# Mutations in a minibinder against HxlR

The target is the bacterial HTH-type transcriptional activator HxlR.

Target sequence: MNSNCNILEFKNKEYACTFEITIDLIGGKWKPLIIWHLGTKGTQRFNELKKLIPKITQKMLTQQLRELESDDLVNRKVYPQVPPKVEYSLTDLGKSLMPILSMMCKWGEDYYELITL

Starting binder sequence: QLAAYLKSLGYSEKFQRAAARLIQPGLSKAEQKRLYRELAEEAYHQAGHSHGDEVDEDLLADYGVAIKFMLLGSPELTPEQKRRVDEAYDEFAQ

This is the structural model for those sequences.
Amino acid sequence: MNSNCNILEFKNKEYACTFEITIDLIGGKWKPLIIWHLGTKGTQRFNELKKLIPKITQKMLTQQLRELESDDLVNRKVYPQVPPKVEYSLTDLGKSLMPILSMMCKWGEDYYELITL
Amino acid sequence: QLAAYLKSLGYSEKFQRAAARLIQPGLSKAEQKRLYRELAEEAYHQAGHSHGDEVDEDLLADYGVAIKFMLLGSPELTPEQKRRVDEAYDEFAQ
Repeated sequence: MNSNCNILEFKNKEYACTFEITIDLIGGKWKPLIIWHLGTKGTQRFNELKKLIPKITQKMLTQQLRELESDDLVNRKVYPQVPPKVEYSLTDLGKSLMPILSMMCKWGEDYYELITL
Repeated sequence: QLAAYLKSLGYSEKFQRAAARLIQPGLSKAEQKRLYRELAEEAYHQAGHSHGDEVDEDLLADYGVAIKFMLLGSPELTPEQKRRVDEAYDEFAQ
């Protein structure tokens, strides 16, 4: 892996460094929260995730989960027989992000305490 | 055929008829939304949730998502019919 942020190529895209790959995969307001909840709470139904992220719309959650599945970070399991059910969980690759997200959480806690002295 | 497939999965005749109408061309957005909600409500009813006065909208949304993926995975729908399911779900999910 090139750690000096030279131009890299991955999945037919050019990146200035590997950090940009991570941002491209899990950046934004919603994807880190979705991964965090699946990692800490395990397998969830769609509505259970939506309740954990109350500001997200149904349409946005659907799109975010589709992208996470496409990037092999989230599994979807469909139970087609009535009554139908869909469950979401982290892949092994998705689970490997949890130490990173935990560090982000710790940093956020420390920052909050600093600002609210 | 879609109706036989849905019957094999346990869906009621009411669900089967609404699904058959939903995949037809030429529906307005309002018709797509109404039919999709009918699918979700029928699944909700078949699950035994129709005991009280009001539908739990969060649970109905769950059934709406699950129905979408069940239909998109169906061998009985053409790609065009699957696109109509997607469109109807988007109207339902506003």

Every structure and binding verdict here is computed from a modeled interface, not measured.

## Helix 4 and the loop after helix 1

Trial 1 mutates binder leucine 9 to phenylalanine, tyrosine 63 to aspartate and phenylalanine 69 to leucine. Once these mutations are made, the predicted interaction is severely undermined relative to the starting design, which is the first reference. No reliable complex emerges. In the reference, Leu9 lies against target Pro80 and Gln81, Tyr63 against target Pro83 and Pro84, and Phe69 against target Arg76 and Val78. Placing a charge beside two prolines is plausibly costly, but the three effects cannot be separated.

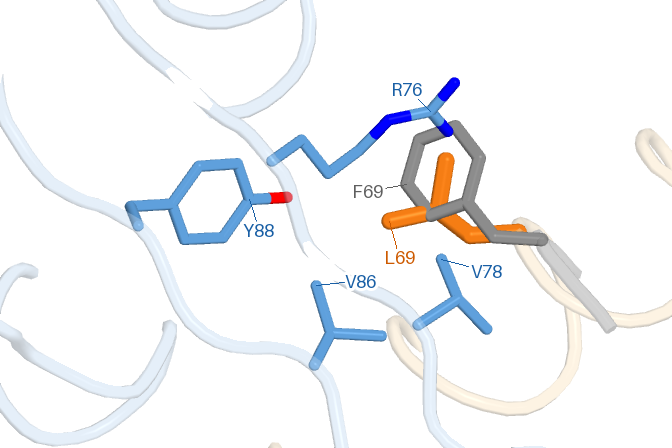
Phenylalanine 69 to leucine with target Arg76, Val78, Val86 and Tyr88; close-ups show the old side chain in gray, the new in orange and target residues in blue. Each close-up shows one of several predicted models, with close polar atoms joined by dashes; the description keeps to bonds found in a majority of the models.

Trial 2 changes leucine 59 to isoleucine and lysine 68 to aspartate, both in helix 4. On this prediction, the pair would make binding stronger, and it becomes the reference. Lys68 sits near the like charge of target Arg66, whereas Asp68 forms a salt bridge with it. Binder Ala66 also gains contact with target Val86, and binder Ala93 with target Lys59. Neither residue at binder position 59 steadily touches the target, so the charge reversal is the likelier cause.

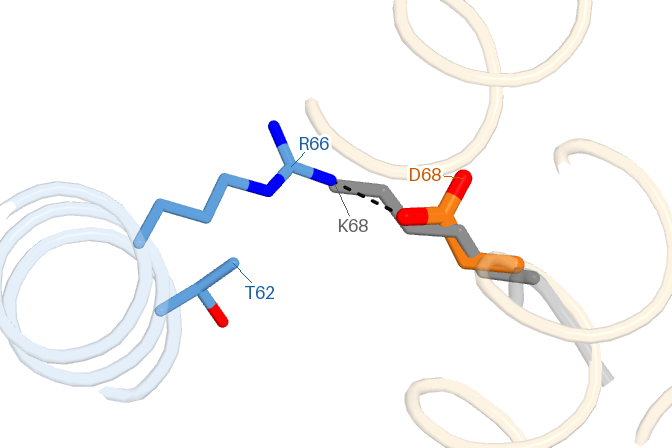
Lysine 68 to aspartate with target Thr62 and Arg66.

Trial 3 changes tyrosine 11 to tryptophan and valine 65 to tyrosine. For this pair, the model expects binding to fall. Val65 rests on target Phe46 and Val86; Tyr65 additionally reaches target Thr62 and hydrogen bonds to target Tyr88. Trp11, however, loses the hydrogen bond to the target Pro80 backbone and the contact with target Gln81, while binder Leu9 loses its backbone hydrogen bond to target Val82. The larger rings may disturb the fit more than their new contacts repay.

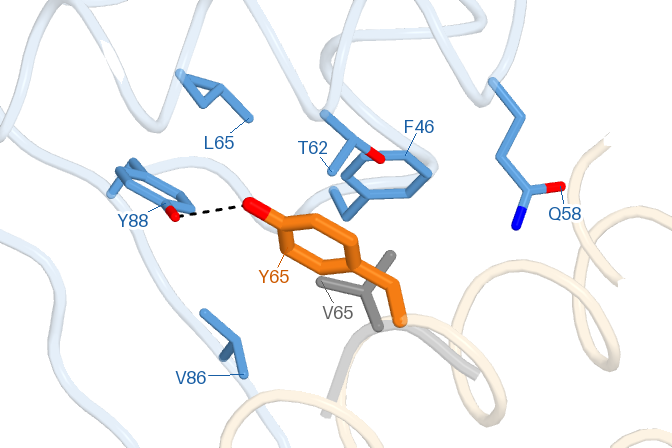
Valine 65 to tyrosine with target Phe46, Gln58, Thr62, Leu65, Val86 and Tyr88.

Trial 4 changes leucine 9 to asparagine, glycine 10 to leucine and tyrosine 89 to histidine. Under these mutations, predicted affinity moves sharply downward, and the binder cannot be placed with confidence. In the reference, Tyr89 in helix 5 hydrogen bonds to target Gln58 and Thr62, which a shorter histidine may not reach. Gly10 only grazes target Val82, but its flexibility may help the binder turn out of helix 1. Either loss, or the polar replacement of Leu9, could contribute.

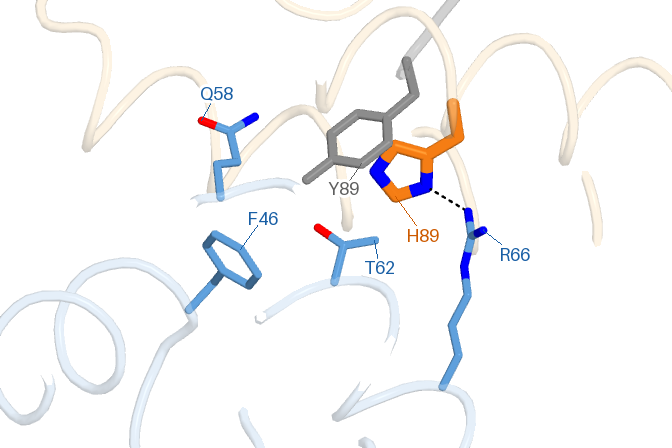
Tyrosine 89 to histidine with target Phe46, Gln58, Thr62 and Arg66.

Trial 5 changes leucine 9 to glycine and alanine 66 to glutamate. The predicted verdict is a greatly impaired binder, again without a dependable complex. Ala66 fits against target Pro84, Lys85 and Val86, where a long, charged side chain probably lacks room. Glycine also removes the side chain that rests on target Pro80, so neither mutation alone can be blamed.

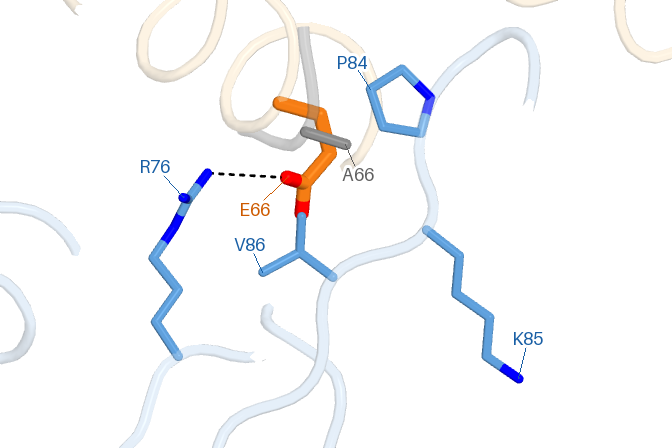
Alanine 66 to glutamate with target Arg76, Pro84, Lys85 and Val86.

Trial 6 changes alanine 61 to serine, valine 65 to tryptophan and aspartate 68 to tryptophan. Once these are made, the modeled interaction is weakened. Ser61 hydrogen bonds to target Gln58, which alanine only brushes. Trp68 trades the salt bridge with target Arg66 for packing, and Trp65 makes the same added contacts as Tyr65 in trial 3. Both designs with a large ring at binder position 65 fare worse, suggesting that this site suits a compact residue.

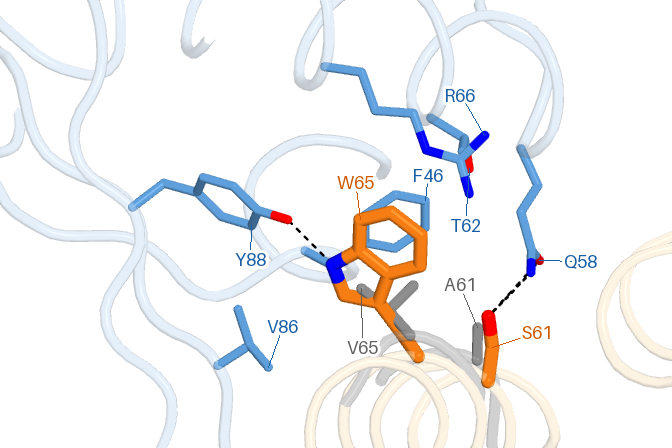
Valine 65 to tryptophan and alanine 61 to serine with target Phe46, Gln58, Thr62, Arg66, Val86 and Tyr88.

## The rim of the interface and the target's proline-rich loop

Trial 7 changes leucine 9 to serine and alanine 61 to isoleucine. On this prediction, the pair would make binding weaker. Ser9 keeps the backbone hydrogen bond to target Val82 but no longer covers target Pro80. Ile61 packs against target Phe46 and Gln58, while neighboring binder Asp62 loses its salt bridge to target Arg45. The added bulk may shift helix 4, although the lost proline contact could matter as much.

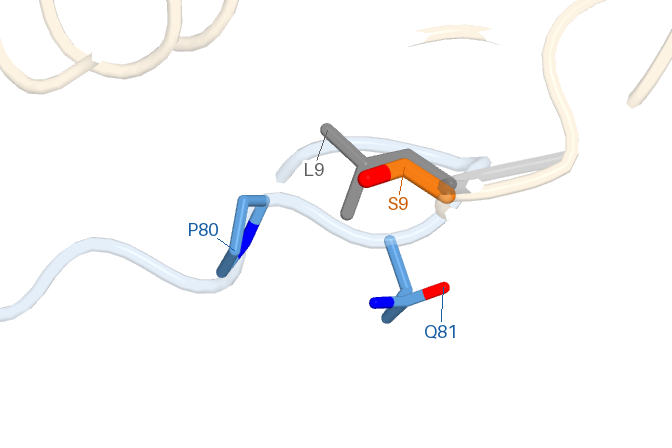
Leucine 9 to serine with target Pro80 and Gln81.

Trial 8 changes alanine 47 to leucine, aspartate 68 to tyrosine and phenylalanine 92 to leucine. For this set, the model expects binding to hold about level, and the reference stays. Leu47 in helix 3 adds target Val82 to its contact with target Pro83, but binder Gln46 loses Val82 in exchange. Tyr68 replaces the salt bridge to target Arg66 with a hydrogen bond, and Leu92 gives up only a marginal contact. A negative charge at binder position 68 therefore appears dispensable.

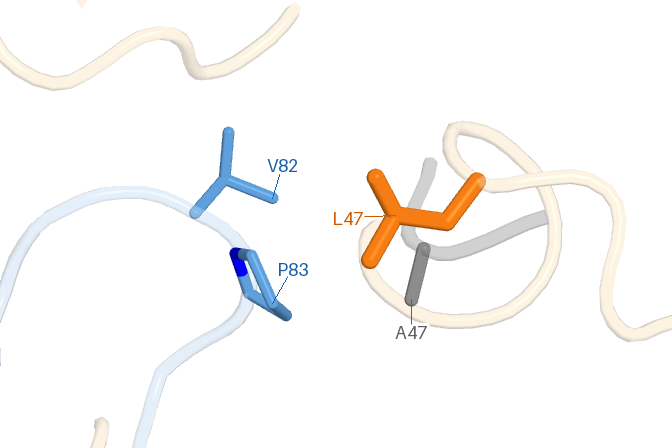
Alanine 47 to leucine with target Val82 and Pro83.

Trial 9 changes glutamine 46 to phenylalanine and alanine 93 to asparagine. Under this pair, computed affinity moves far downward. Phe46 of the binder extends from target Val82 onto Pro83, and Asn93 hydrogen bonds to target Gln58 and Thr62 while leaving target Lys59. Meanwhile, binder Leu9 and Tyr11 both lose target Gln81, and the Leu9 backbone hydrogen bond disappears. Crowding at the target loop is possible, but the contacts do not fully explain so large a drop.

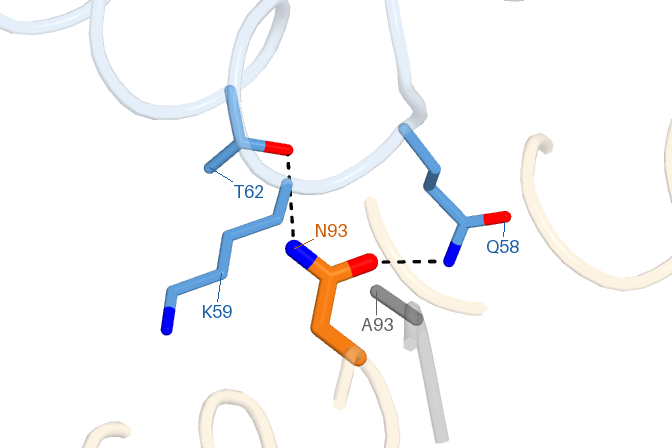
Alanine 93 to asparagine with target Gln58, Lys59 and Thr62.

## Helix 4 against the target's strands and arginines

Trial 10 changes alanine 66 to glutamate and phenylalanine 69 to tryptophan. The predicted verdict is a severely impaired binder with no trustworthy placement. Both mutations enlarge side chains facing the target's strands, Ala66 at target Lys85 and Val86 and Phe69 at target Arg76 and Val78. Glu66 has now accompanied this result with two different partners, which makes it the leading suspect without clearing Trp69.

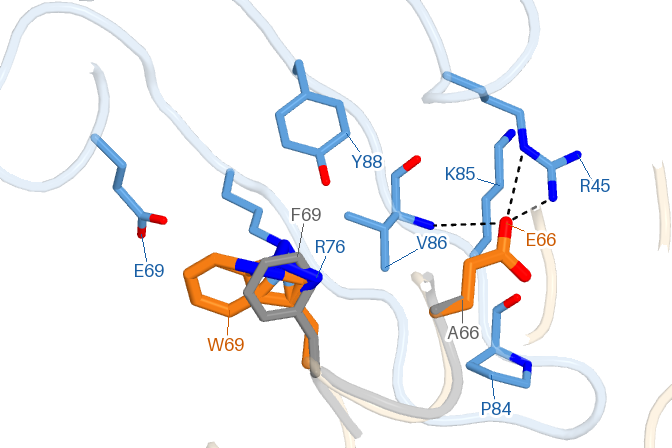
Phenylalanine 69 to tryptophan and alanine 66 to glutamate with target Arg45, Glu69, Arg76, Pro84, Lys85, Val86 and Tyr88.

Trial 11 changes aspartate 68 to phenylalanine and glycine 73 to glutamate. Once both are made, the predicted interaction is strengthened, and this design becomes the reference. Gly73 makes no steady contact, whereas Glu73 forms a salt bridge with target Arg76 and lies against target Val78. Phe68 gives up the salt bridge to target Arg66 but packs against that residue and target Thr62. Binder Tyr11 loses target Gln81. The new charge pair, the packing and glutamate's greater helix preference may all help.

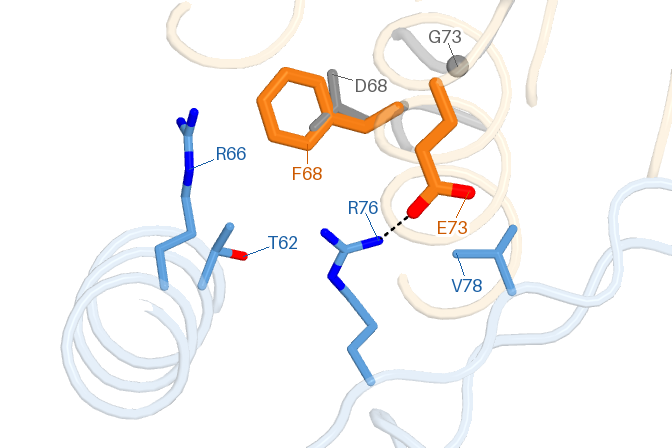
Aspartate 68 to phenylalanine and glycine 73 to glutamate with target Thr62, Arg66, Arg76 and Val78.

Trial 12 changes glutamine 46 to methionine, aspartate 62 to glutamate and alanine 66 to serine. On this prediction, the set would make binding little different, and it is not retained. Met46 still touches target Val82. Glu62 preserves the salt bridge to target Arg45 and still hydrogen bonds to target Asn47, though no longer through that residue's backbone. Ser66 loses only target Val86. Keeping the acid at binder position 62 and a small residue at 66 seems sufficient.

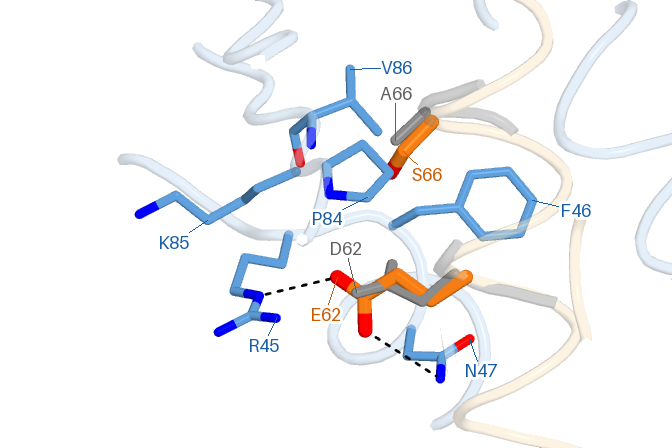
Aspartate 62 to glutamate and alanine 66 to serine with target Arg45, Phe46, Asn47, Pro84, Lys85 and Val86.

## Helix 5 and the binder's loop contacts

Trial 13 changes aspartate 90 to histidine and phenylalanine 92 to aspartate. For this pair, the model expects binding to fall. His90 hydrogen bonds to target Arg66, but the mutation removes an acid near target Lys59. Asp92 loses the faint contact of Phe92 with target Gln58. Binder Phe68 also leaves target Thr62 and binder Ala93 leaves target Gln58, although binder Tyr11 regains target Gln81. Since Phe92 hardly meets the target, a charge there may act by unsettling the binder's own packing.

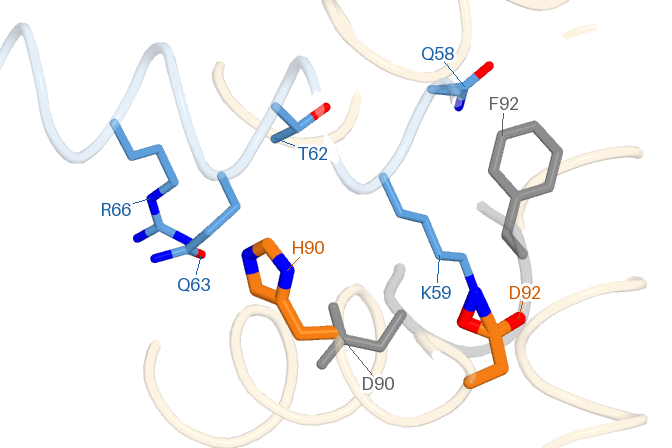
Aspartate 90 to histidine and phenylalanine 92 to aspartate with target Gln58, Lys59, Thr62, Gln63 and Arg66.

Trial 14 changes leucine 9 to phenylalanine and glutamine 94 to arginine. Under this pair, predicted affinity barely moves, and the reference stands. Phe9 reproduces leucine's contacts with target Pro80, Gln81 and Val82. Arg94 brings a like charge near target Lys59, perhaps tolerated because the chain end is mobile. The apparent tolerance of Phe9 suggests that trial 1 owes its outcome to binder position 63 or 69, though the background differs.

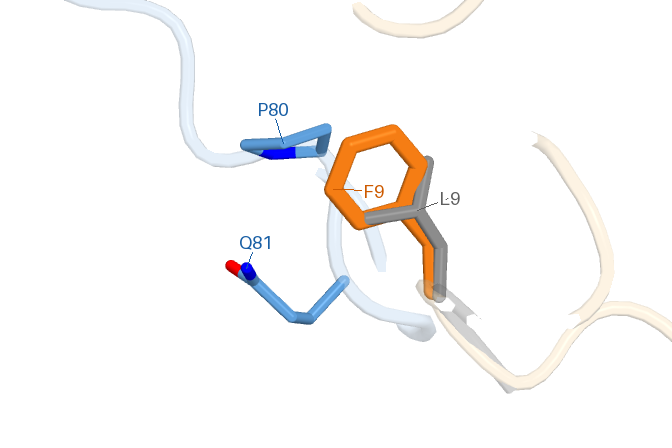
Leucine 9 to phenylalanine with target Pro80 and Gln81.

Trial 15 changes glutamine 46 to isoleucine, phenylalanine 92 to tyrosine and glutamine 94 to alanine. The predicted verdict is a roughly equivalent binder, which is not carried forward. Ile46 keeps the contact with target Val82, while Tyr92 and Ala94 only skim target Gln58 and Lys59, respectively. Binder Asp62 gains a hydrogen bond to target Asn47 and binder Tyr11 loses target Pro84, small shifts that may offset each other.

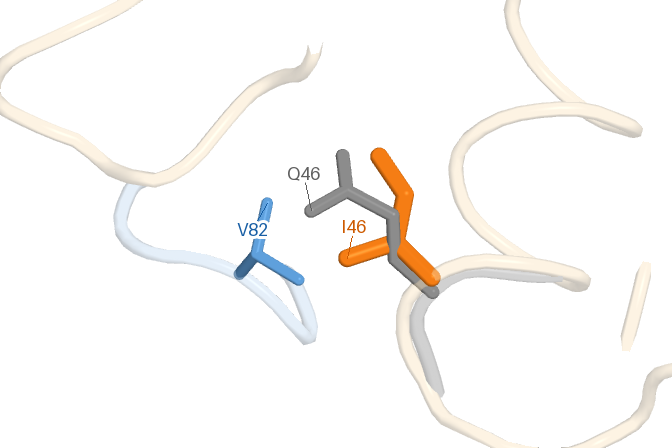
Glutamine 46 to isoleucine with target Val82.

Trial 16 changes tyrosine 11 to phenylalanine, isoleucine 59 to lysine and phenylalanine 68 to leucine. Once these are made, the modeled interaction is strengthened, giving a new reference. Phe11 lacks the hydroxyl that bonds to the target Pro80 backbone, but adds target Gln81 to its contacts with Val82 and Pro84. Binder Lys59 only grazes target Asn47, and Leu68 largely withdraws from target Thr62 and Arg66. Binder Leu9 loses target Gln81 and its backbone hydrogen bond, and binder Tyr63 loses target Pro84. With more contacts lost than gained, the improvement has no clear structural explanation.

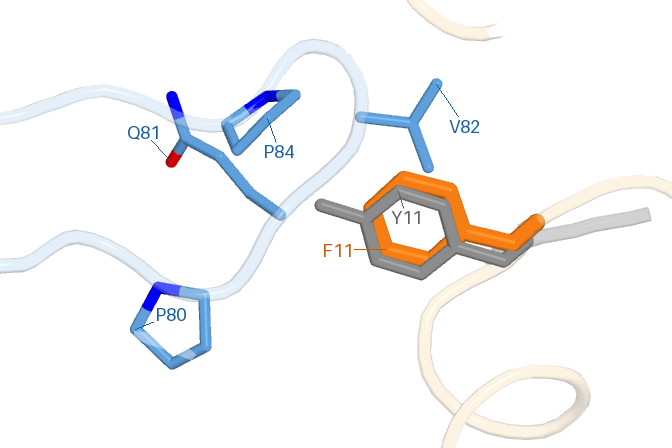
Tyrosine 11 to phenylalanine with target Pro80, Gln81, Val82 and Pro84.

## The resulting interface

The design from trial 16 is the best overall, with a confidently modeled interface and far better predicted binding than the start. It differs from the start at binder Phe11, Lys59, Leu68 and Glu73.

Final binder sequence: QLAAYLKSLGFSEKFQRAAARLIQPGLSKAEQKRLYRELAEEAYHQAGHSHGDEVDEDKLADYGVAILFMLLESPELTPEQKRRVDEAYDEFAQ

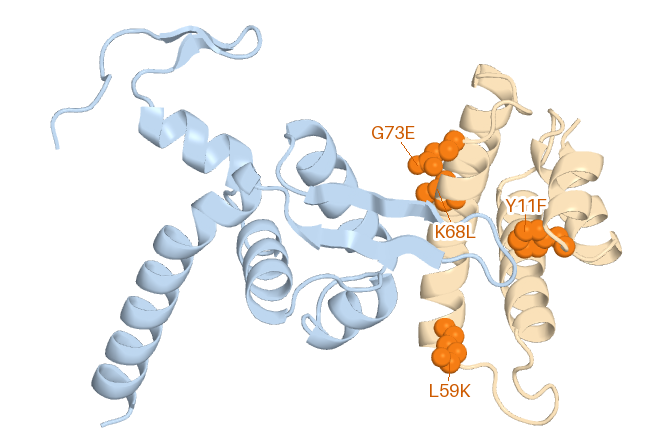
The whole final complex, with the target in pale blue, the binder in pale orange and side chains that differ from the start as orange spheres.

## What HxlR asks of a binder

The predictions favor acids facing the target's arginines: binder Asp62 (or glutamate) at Arg45, Glu73 at Arg76 and Asp86 at Arg66. Binder position 68 appears to accept acidic, aromatic or aliphatic residues, so avoiding a positive charge there may matter more than making a salt bridge.

They also favor nonpolar cover for the target loop from Pro80 to Pro84, supplied by leucine or phenylalanine at binder position 9, phenylalanine at 11, Tyr63 and Met70. Along helix 4, compact Val65 and Ala66 fit against target Phe46 and Val86, with Phe69 beside target Arg76. In helix 5, Tyr89 hydrogen bonds to target Gln58 and Thr62, and a small Ala93 sits against target Gln58 and Lys59.

Because every trial combines mutations, the cautions remain inferences. The predictions disfavor glutamate at binder position 66, large rings at 65, and glycine or small polar residues at 9. Designs that replace Tyr63, Phe69 or Tyr89 also fare poorly, and extra contacts from a bulkier side chain are no assurance of better predicted binding.